Side-chain changes in a minibinder against a MerR-type domain protein

The target is an HTH merR-type domain-containing protein from Bacillota: MTLLEMSREYGASAEIIHARVVELRAMERAQTDGEAARRLRRRVAELMPMWREMRELAALTARYYERSYHKNEKYTL

The starting binder has 68 residues: MIDFSAMSPEEAIEVIGRLLSEAPLDEDAREFLRRSFEMLARYVREGEPNPPLLQELFERFVAMLEAQ

A model of the two together, with the target as the first chain:
Amino acid sequence: MTLLEMSREYGASAEIIHARVVELRAMERAQTDGEAARRLRRRVAELMPMWREMRELAALTARYYERSYHKNEKYTL
Amino acid sequence: MIDFSAMSPEEAIEVIGRLLSEAPLDEDAREFLRRSFEMLARYVREGEPNPPLLQELFERFVAMLEAQ
């Protein structure tokens, strides 16, 4: 697995988590049972930090890829 | 606090896998962390050695588990 592939996979994970958050928020808005709505809010609150972290991991691995690419470019040209 | 710098990457993967299996996670969180764990394990097996990156990836994974 390359760093570029890793970065893309973290980005894809962030997109899937975000789609799930959108689903859960829609379900919460449709709830008439307060306890059910609170459970859905908790699930969203648990996923938001993970979504943010996956985006940060995508950026981190992309920066390591860019450093490796620039180093190789300098030495090969 | 786990000191990943004192173990091999393969040992770190085994430790993280146990922590993931023991963590009290809801279904969504477990699935997303499982996917991330599998990707991290693939990088340890197949990726170019990069100790500073691996150290940070391991620490961030544990931080995600602890935030759950």

The site is mostly helical. Its nonpolar surface includes target Met1, Leu3, Met6, Tyr10, Ile16 and Ile17 in one stretch, and Leu47, Met50, Met54, Leu57, Leu60 and Tyr64 in another. Target Arg20 and Arg43 supply positive charge, while Glu9, Glu46, Glu53 and Glu56 supply negative charge. The binder meets this surface mainly with its second and third helices.

All structures and binding effects described here are computed, not measured. Each mutant is compared with the parent, the best design so far, which stays in place unless a mutant improves on it.

The first mutant changes glycine 47 to leucine and asparagine 50 to methionine, and predicted binding is weaker. In this binder loop, Met50 keeps the contact with target Tyr64 and adds Leu3, but Leu47 loses glycine's faint contact with target Met1. The added packing evidently falls short of making the pair useful.

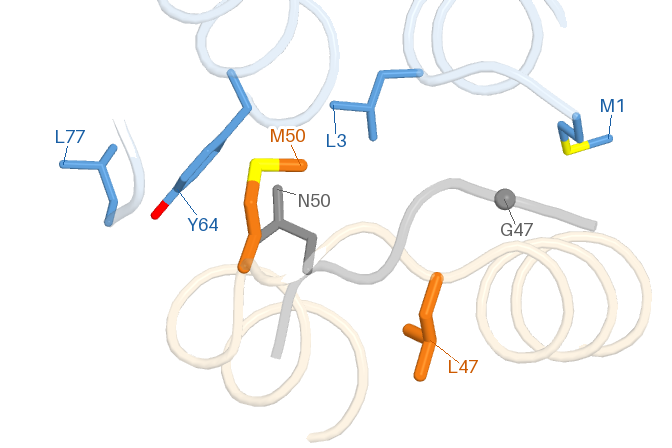
Asparagine 50 to methionine and glycine 47 to leucine, with old side chains gray, new ones orange, and target Met1, Leu3, Tyr64 and Leu77 blue. In every panel, a dashed line is a polar contact in that particular model; only those that persist from model to model count as bonds in the text.

Changing alanine 29 to valine and tyrosine 43 to methionine is predicted to be very harmful. In the parent's second helix, Ala29 grazes target Leu47 and Met50, while Tyr43 rests on target Leu3 and Met6. The mutant cannot be placed reliably, leaving the cause open.

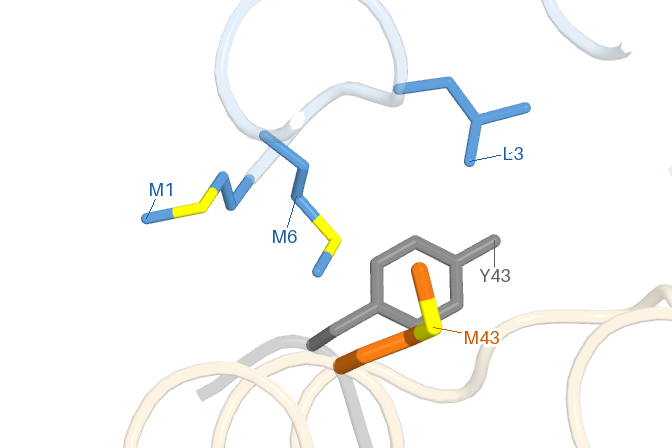
Tyrosine 43 to methionine, with target Met1, Leu3 and Met6.

With leucine 40 changed to tryptophan, predicted binding is much weaker. Leu40, also in the second helix, only brushes target Met6. No dependable complex emerges, perhaps because the large indole ring does not fit there.

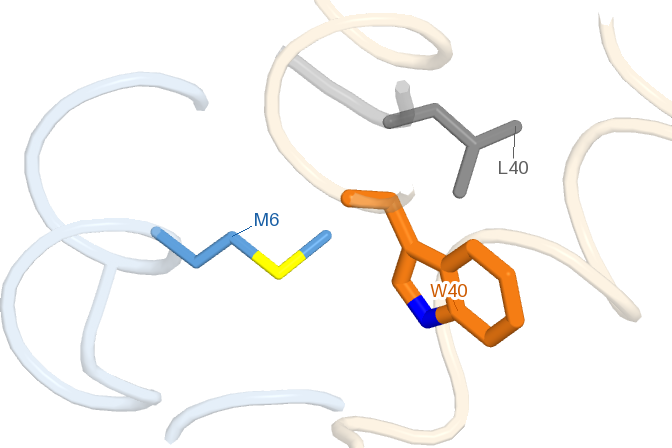
Leucine 40 to tryptophan, overlaid on the parent's pose beside target Met6.

A mutant changing aspartate 28 to serine and glutamate 46 to lysine is predicted to bind far more weakly. The parent's Asp28 forms salt bridges with target Arg20 and Arg43, and its Glu46 hydrogen-bonds to the backbone of target Met1. Losing these interactions is a plausible cause, though the mutant's placement is uncertain.

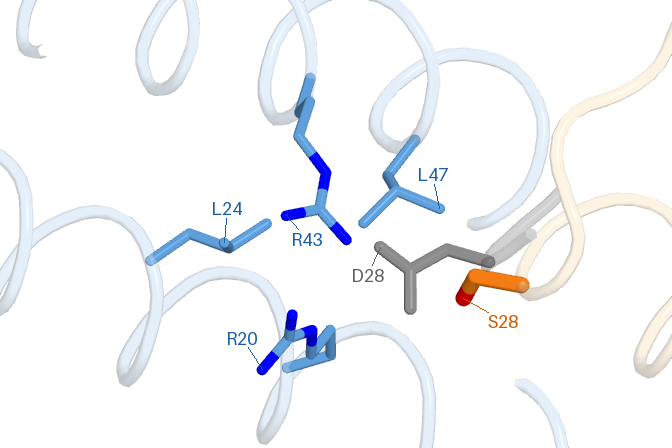
Aspartate 28 to serine, with target Arg20, Arg43 and Leu47.

Proline 24 to aspartate is predicted to be helpful. Neither residue makes a lasting target contact from this loop, so the contacts do not explain the gain. This mutant becomes the parent.

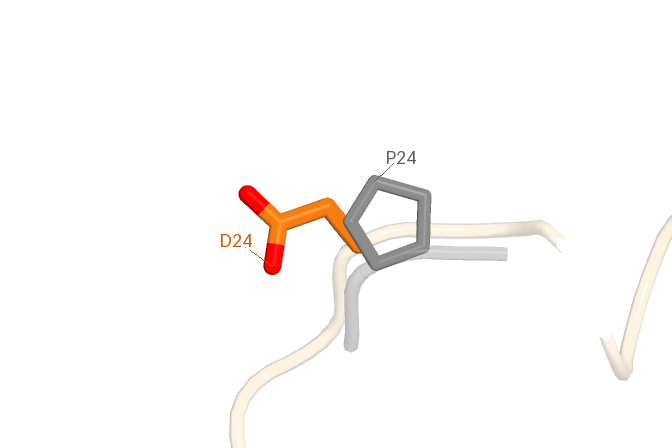
Proline 24 to aspartate, with no target residue near enough to show.

Changing leucine 33 to lysine and glutamate 56 to arginine leaves predicted binding about the same. Lys33 lies against target Met50 as leucine does, probably using the hydrocarbon part of its side chain. Binder Glu56 rests on target Leu60, whereas Arg56 only skims Leu60 and Tyr64. Neither change is kept.

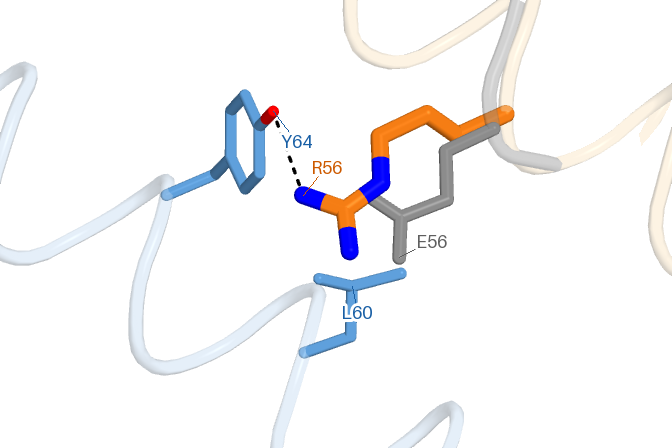
Glutamate 56 to arginine, with target Leu60 and Tyr64.

When leucine 19 is changed to glutamate and aspartate 26 to serine, predicted binding is much stronger. Asp26, in a loop, sits near the like charge of target Glu46, whereas Ser26 hydrogen-bonds to it. Binder Glu31 also gains a salt bridge with target Arg20. Relief of repulsion is a likely explanation, although position 19, which has no steady target contact, may contribute. Both changes pass into the parent.

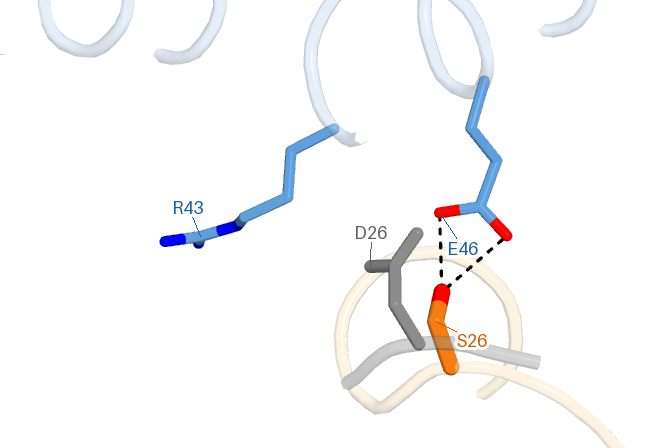
Aspartate 26 to serine, with target Arg43 and Glu46.

Arginine 42 to leucine, together with arginine 60 to histidine, makes predicted binding much weaker. Position 42 stays against target Met1. In the third helix, His60 hydrogen-bonds to target Glu53 but lacks arginine's salt bridges to target Glu53 and Glu56. A shorter, mostly neutral side chain probably suits this acidic pair poorly.

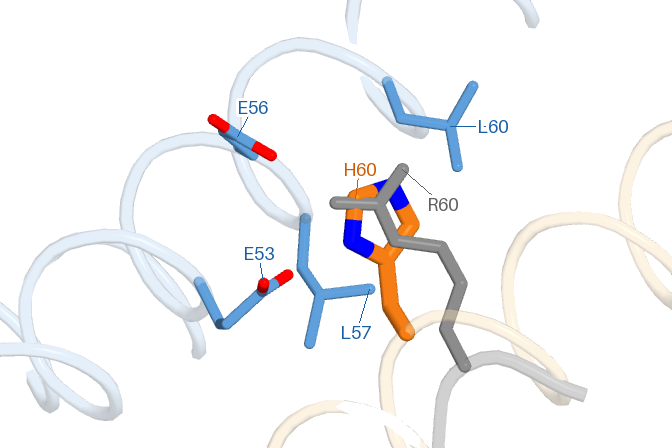
Arginine 60 to histidine, with target Glu53, Glu56 and Leu57.

The leucine 57 to alanine mutant is predicted to bind more weakly. Binder Leu57 lightly touches target Met6, Tyr10, Leu57, Leu60 and Thr61, while alanine reaches only target Leu57 and Leu60. Individually slight contacts may together fill a useful space.

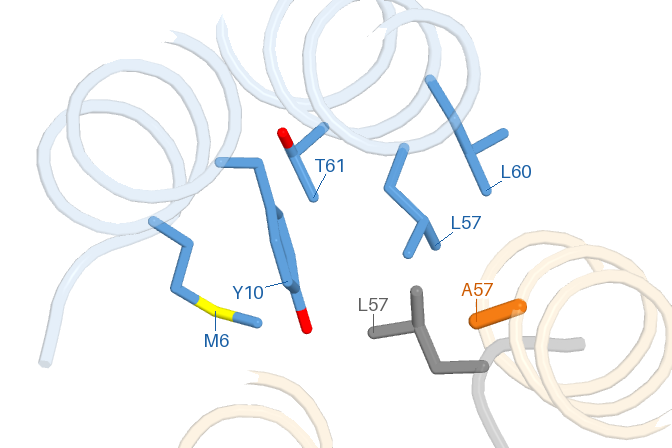
Leucine 57 to alanine, with target Met6, Tyr10, Leu57, Leu60 and Thr61.

Phenylalanine 32 to alanine is predicted to be harmful. From the second helix, the ring covers target Ile16, Ile17, Arg20, Leu47 and Met50. Alanine retains only Ile17 and Met50, and binder Glu31 loses its salt bridge. A methyl group seems too small for this largely nonpolar patch.

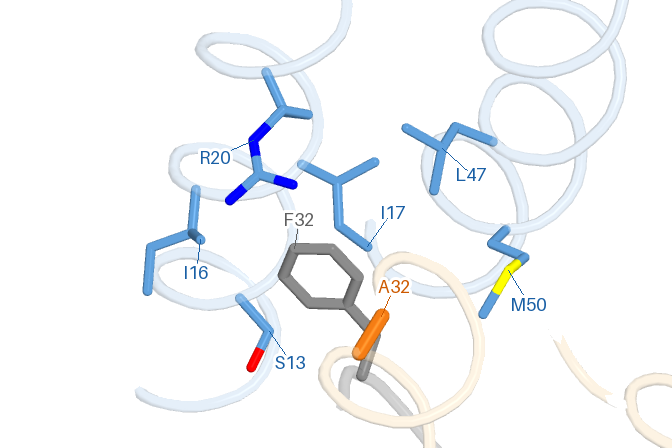
Phenylalanine 32 to alanine, with target Ile16, Ile17, Arg20, Leu47 and Met50.

With alanine 29 changed to lysine and methionine 39 to isoleucine, the design is predicted to bind more tightly. Lys29 lies along target Glu46 and Met50, which alanine hardly reaches. Ile39 keeps target Glu9 and Tyr10 and exchanges Met1 for Met6. Better packing at either position could account for the gain, and both changes are carried forward.

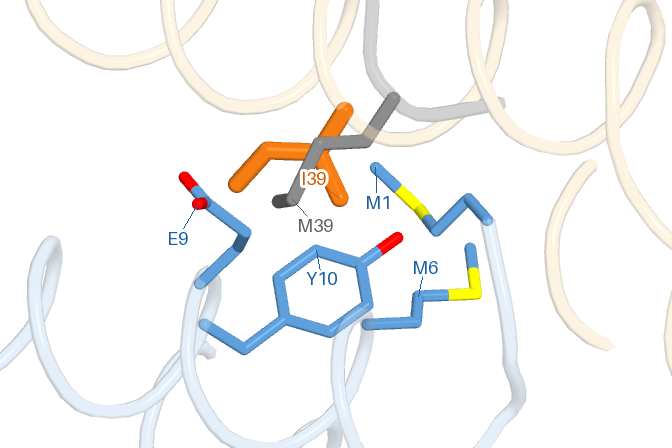
Methionine 39 to isoleucine, with target Met1, Met6, Glu9 and Tyr10.

Phenylalanine 32 to valine is predicted to be harmless, with no clear gain. Valine contacts target Ile17 and Met50, giving up Ile16, Arg20 and Leu47. Its extra nonpolar bulk may be why it fares better than alanine, although their similar contacts do not settle this. The parent keeps Phe32.

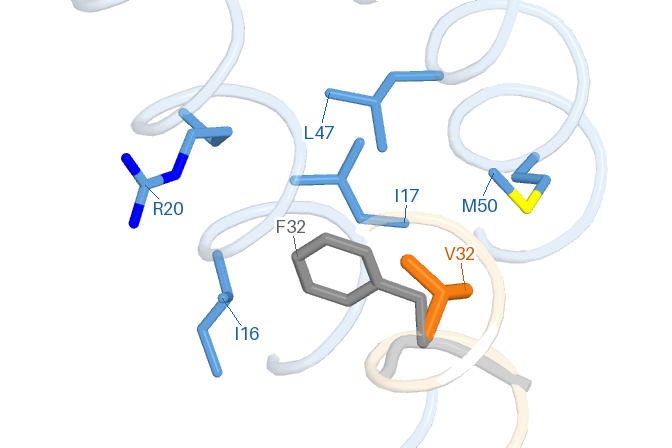
Phenylalanine 32 to valine, with target Ile16, Ile17, Leu47 and Met50.

Changing phenylalanine 32 to tyrosine and isoleucine 39 to lysine weakens predicted binding. Tyr32 keeps most of the ring's contacts, but target Arg20 loses its salt bridges to binder Asp28 and Glu31. Lys39 trades packing against target Met6 for a hydrogen bond to Ser13. Added polarity at either position may be responsible.

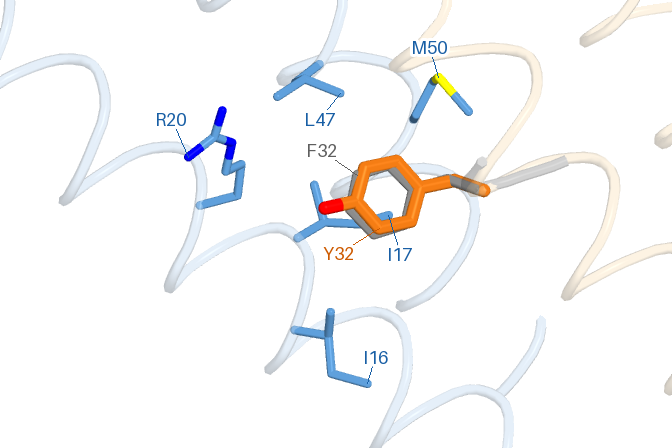
Phenylalanine 32 to tyrosine, with target Ile16, Ile17, Arg20 and Leu47.

Leucine 33 to tyrosine, paired with arginine 60 to glutamate, is predicted to be very harmful. The mutant has no trustworthy bound structure. Glu60 would face target Glu53 and Glu56, presumably turning attraction into repulsion, and Tyr33 might also crowd target Met50.

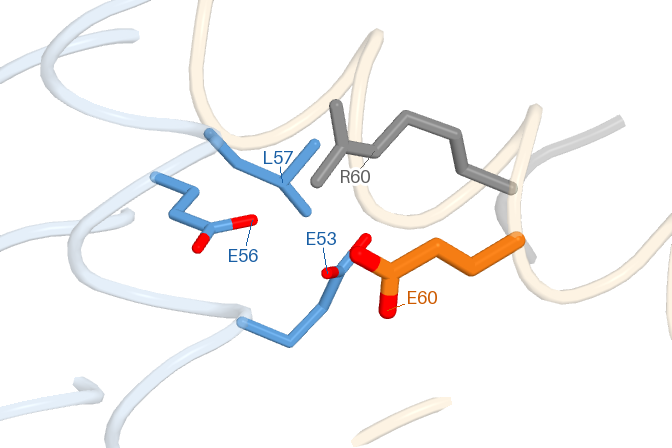
Arginine 60 to glutamate, overlaid on the parent's pose beside target Glu53, Glu56 and Leu57.

For phenylalanine 32 to aspartate with tyrosine 43 to phenylalanine, predicted binding is weaker. Phe43 preserves the contacts with target Met1, Leu3 and Met6. Asp32 leaves the target's isoleucines and pairs with its Arg43, while binder Asp28 loses its salt bridges and Ser26 its hydrogen bond. The new charge appears to disrupt an existing polar network.

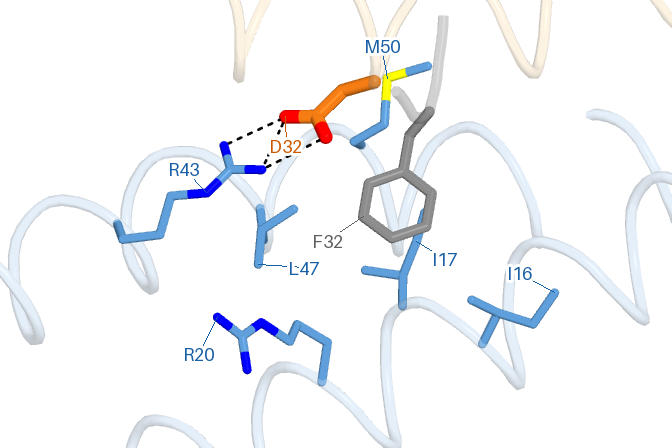
Phenylalanine 32 to aspartate, with target Ile16, Ile17, Arg43 and Met50.

A mutant changing isoleucine 39 to tryptophan and glutamate 56 to leucine is predicted to bind more weakly. Trp39 reaches target Met1 but loses Met6 and Tyr10, and binder Glu46 no longer holds target Met1. Leu56 gives up contact with target Leu60. Larger or more hydrophobic side chains thus need not pack better.

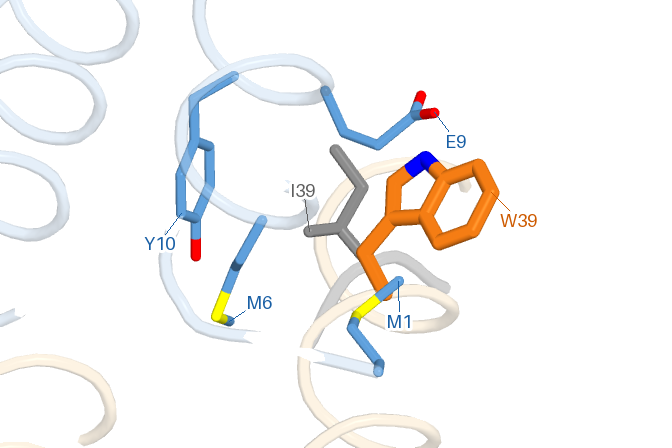
Isoleucine 39 to tryptophan, with target Met1, Met6, Glu9 and Tyr10.

Changing serine 36 to tyrosine and isoleucine 39 back to methionine makes predicted binding much weaker. Tyr36 adds target Tyr10 and Leu57 to serine's contact with Met54, and Met39 touches the same residues as isoleucine. These contacts do not explain the loss, though the ring may crowd the middle of the interface.

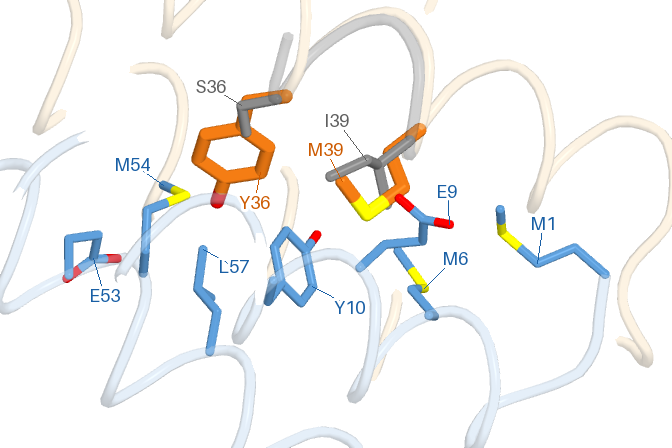
Isoleucine 39 to methionine and serine 36 to tyrosine, with target Met6, Tyr10, Met54 and Leu57.

Tyrosine 43 to valine, combined with glutamate 46 to leucine, is predicted to be harmful. In the parent, both positions hold the target's amino terminus. The mutant sits differently, with Val43 on target Met50 and Leu46 on target Glu46, Leu47 and Met50, suggesting that the original pair helps orient the binder.

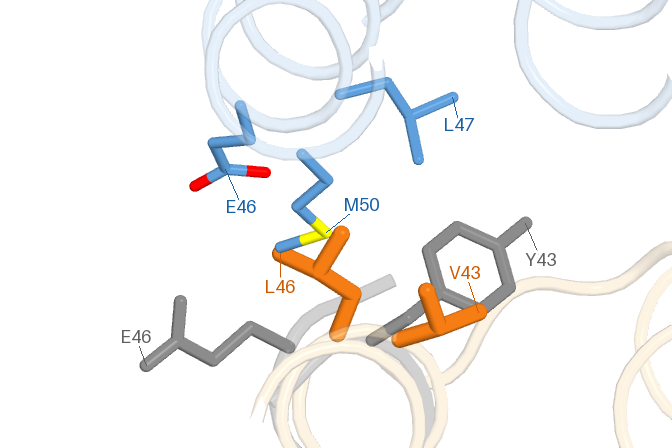
Glutamate 46 to leucine and tyrosine 43 to valine, with the parent overlaid on the new pose beside target Glu46, Leu47 and Met50.

The best design carries Glu19, Asp24, Ser26, Lys29 and Ile39, and is predicted to bind much more tightly than the starting binder: MIDFSAMSPEEAIEVIGRELSEADLSEDKREFLRRSFEILARYVREGEPNPPLLQELFERFVAMLEAQ

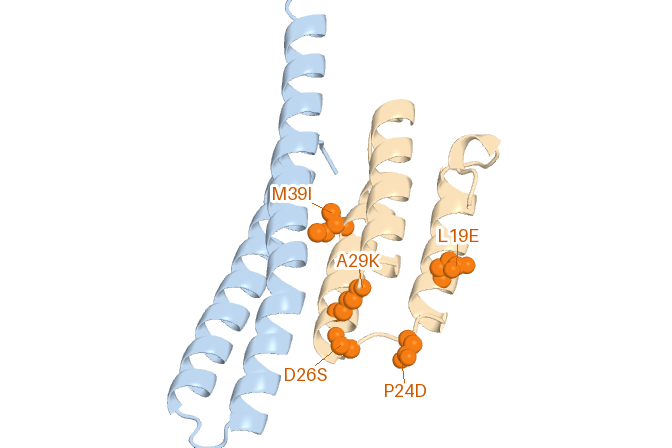
The final complex, with the target pale blue, the binder pale orange and side chains that differ from the start as orange spheres.

Against this target, the predictions favor a well-fitted nonpolar center. On the binder, that means phenylalanine or valine at 32, isoleucine at 39 alongside lysine at 29, leucine at 40 and 57, and probably a small residue at 36 and an aromatic ring at 43. Around this center they favor complementary polar groups: Ser26 beside target Glu46, Asp28 against target Arg20 and Arg43, Arg60 against target Glu53 and Glu56, and binder Glu46 at target Met1. Asp24 is favored without any steady contact.

The predictions disfavor alanine at binder positions 32 and 57, large rings at 36, 39 and 40, charge at 32 and 39, and acids facing the target's glutamates. Preferences drawn only from paired changes remain less certain than those tested alone.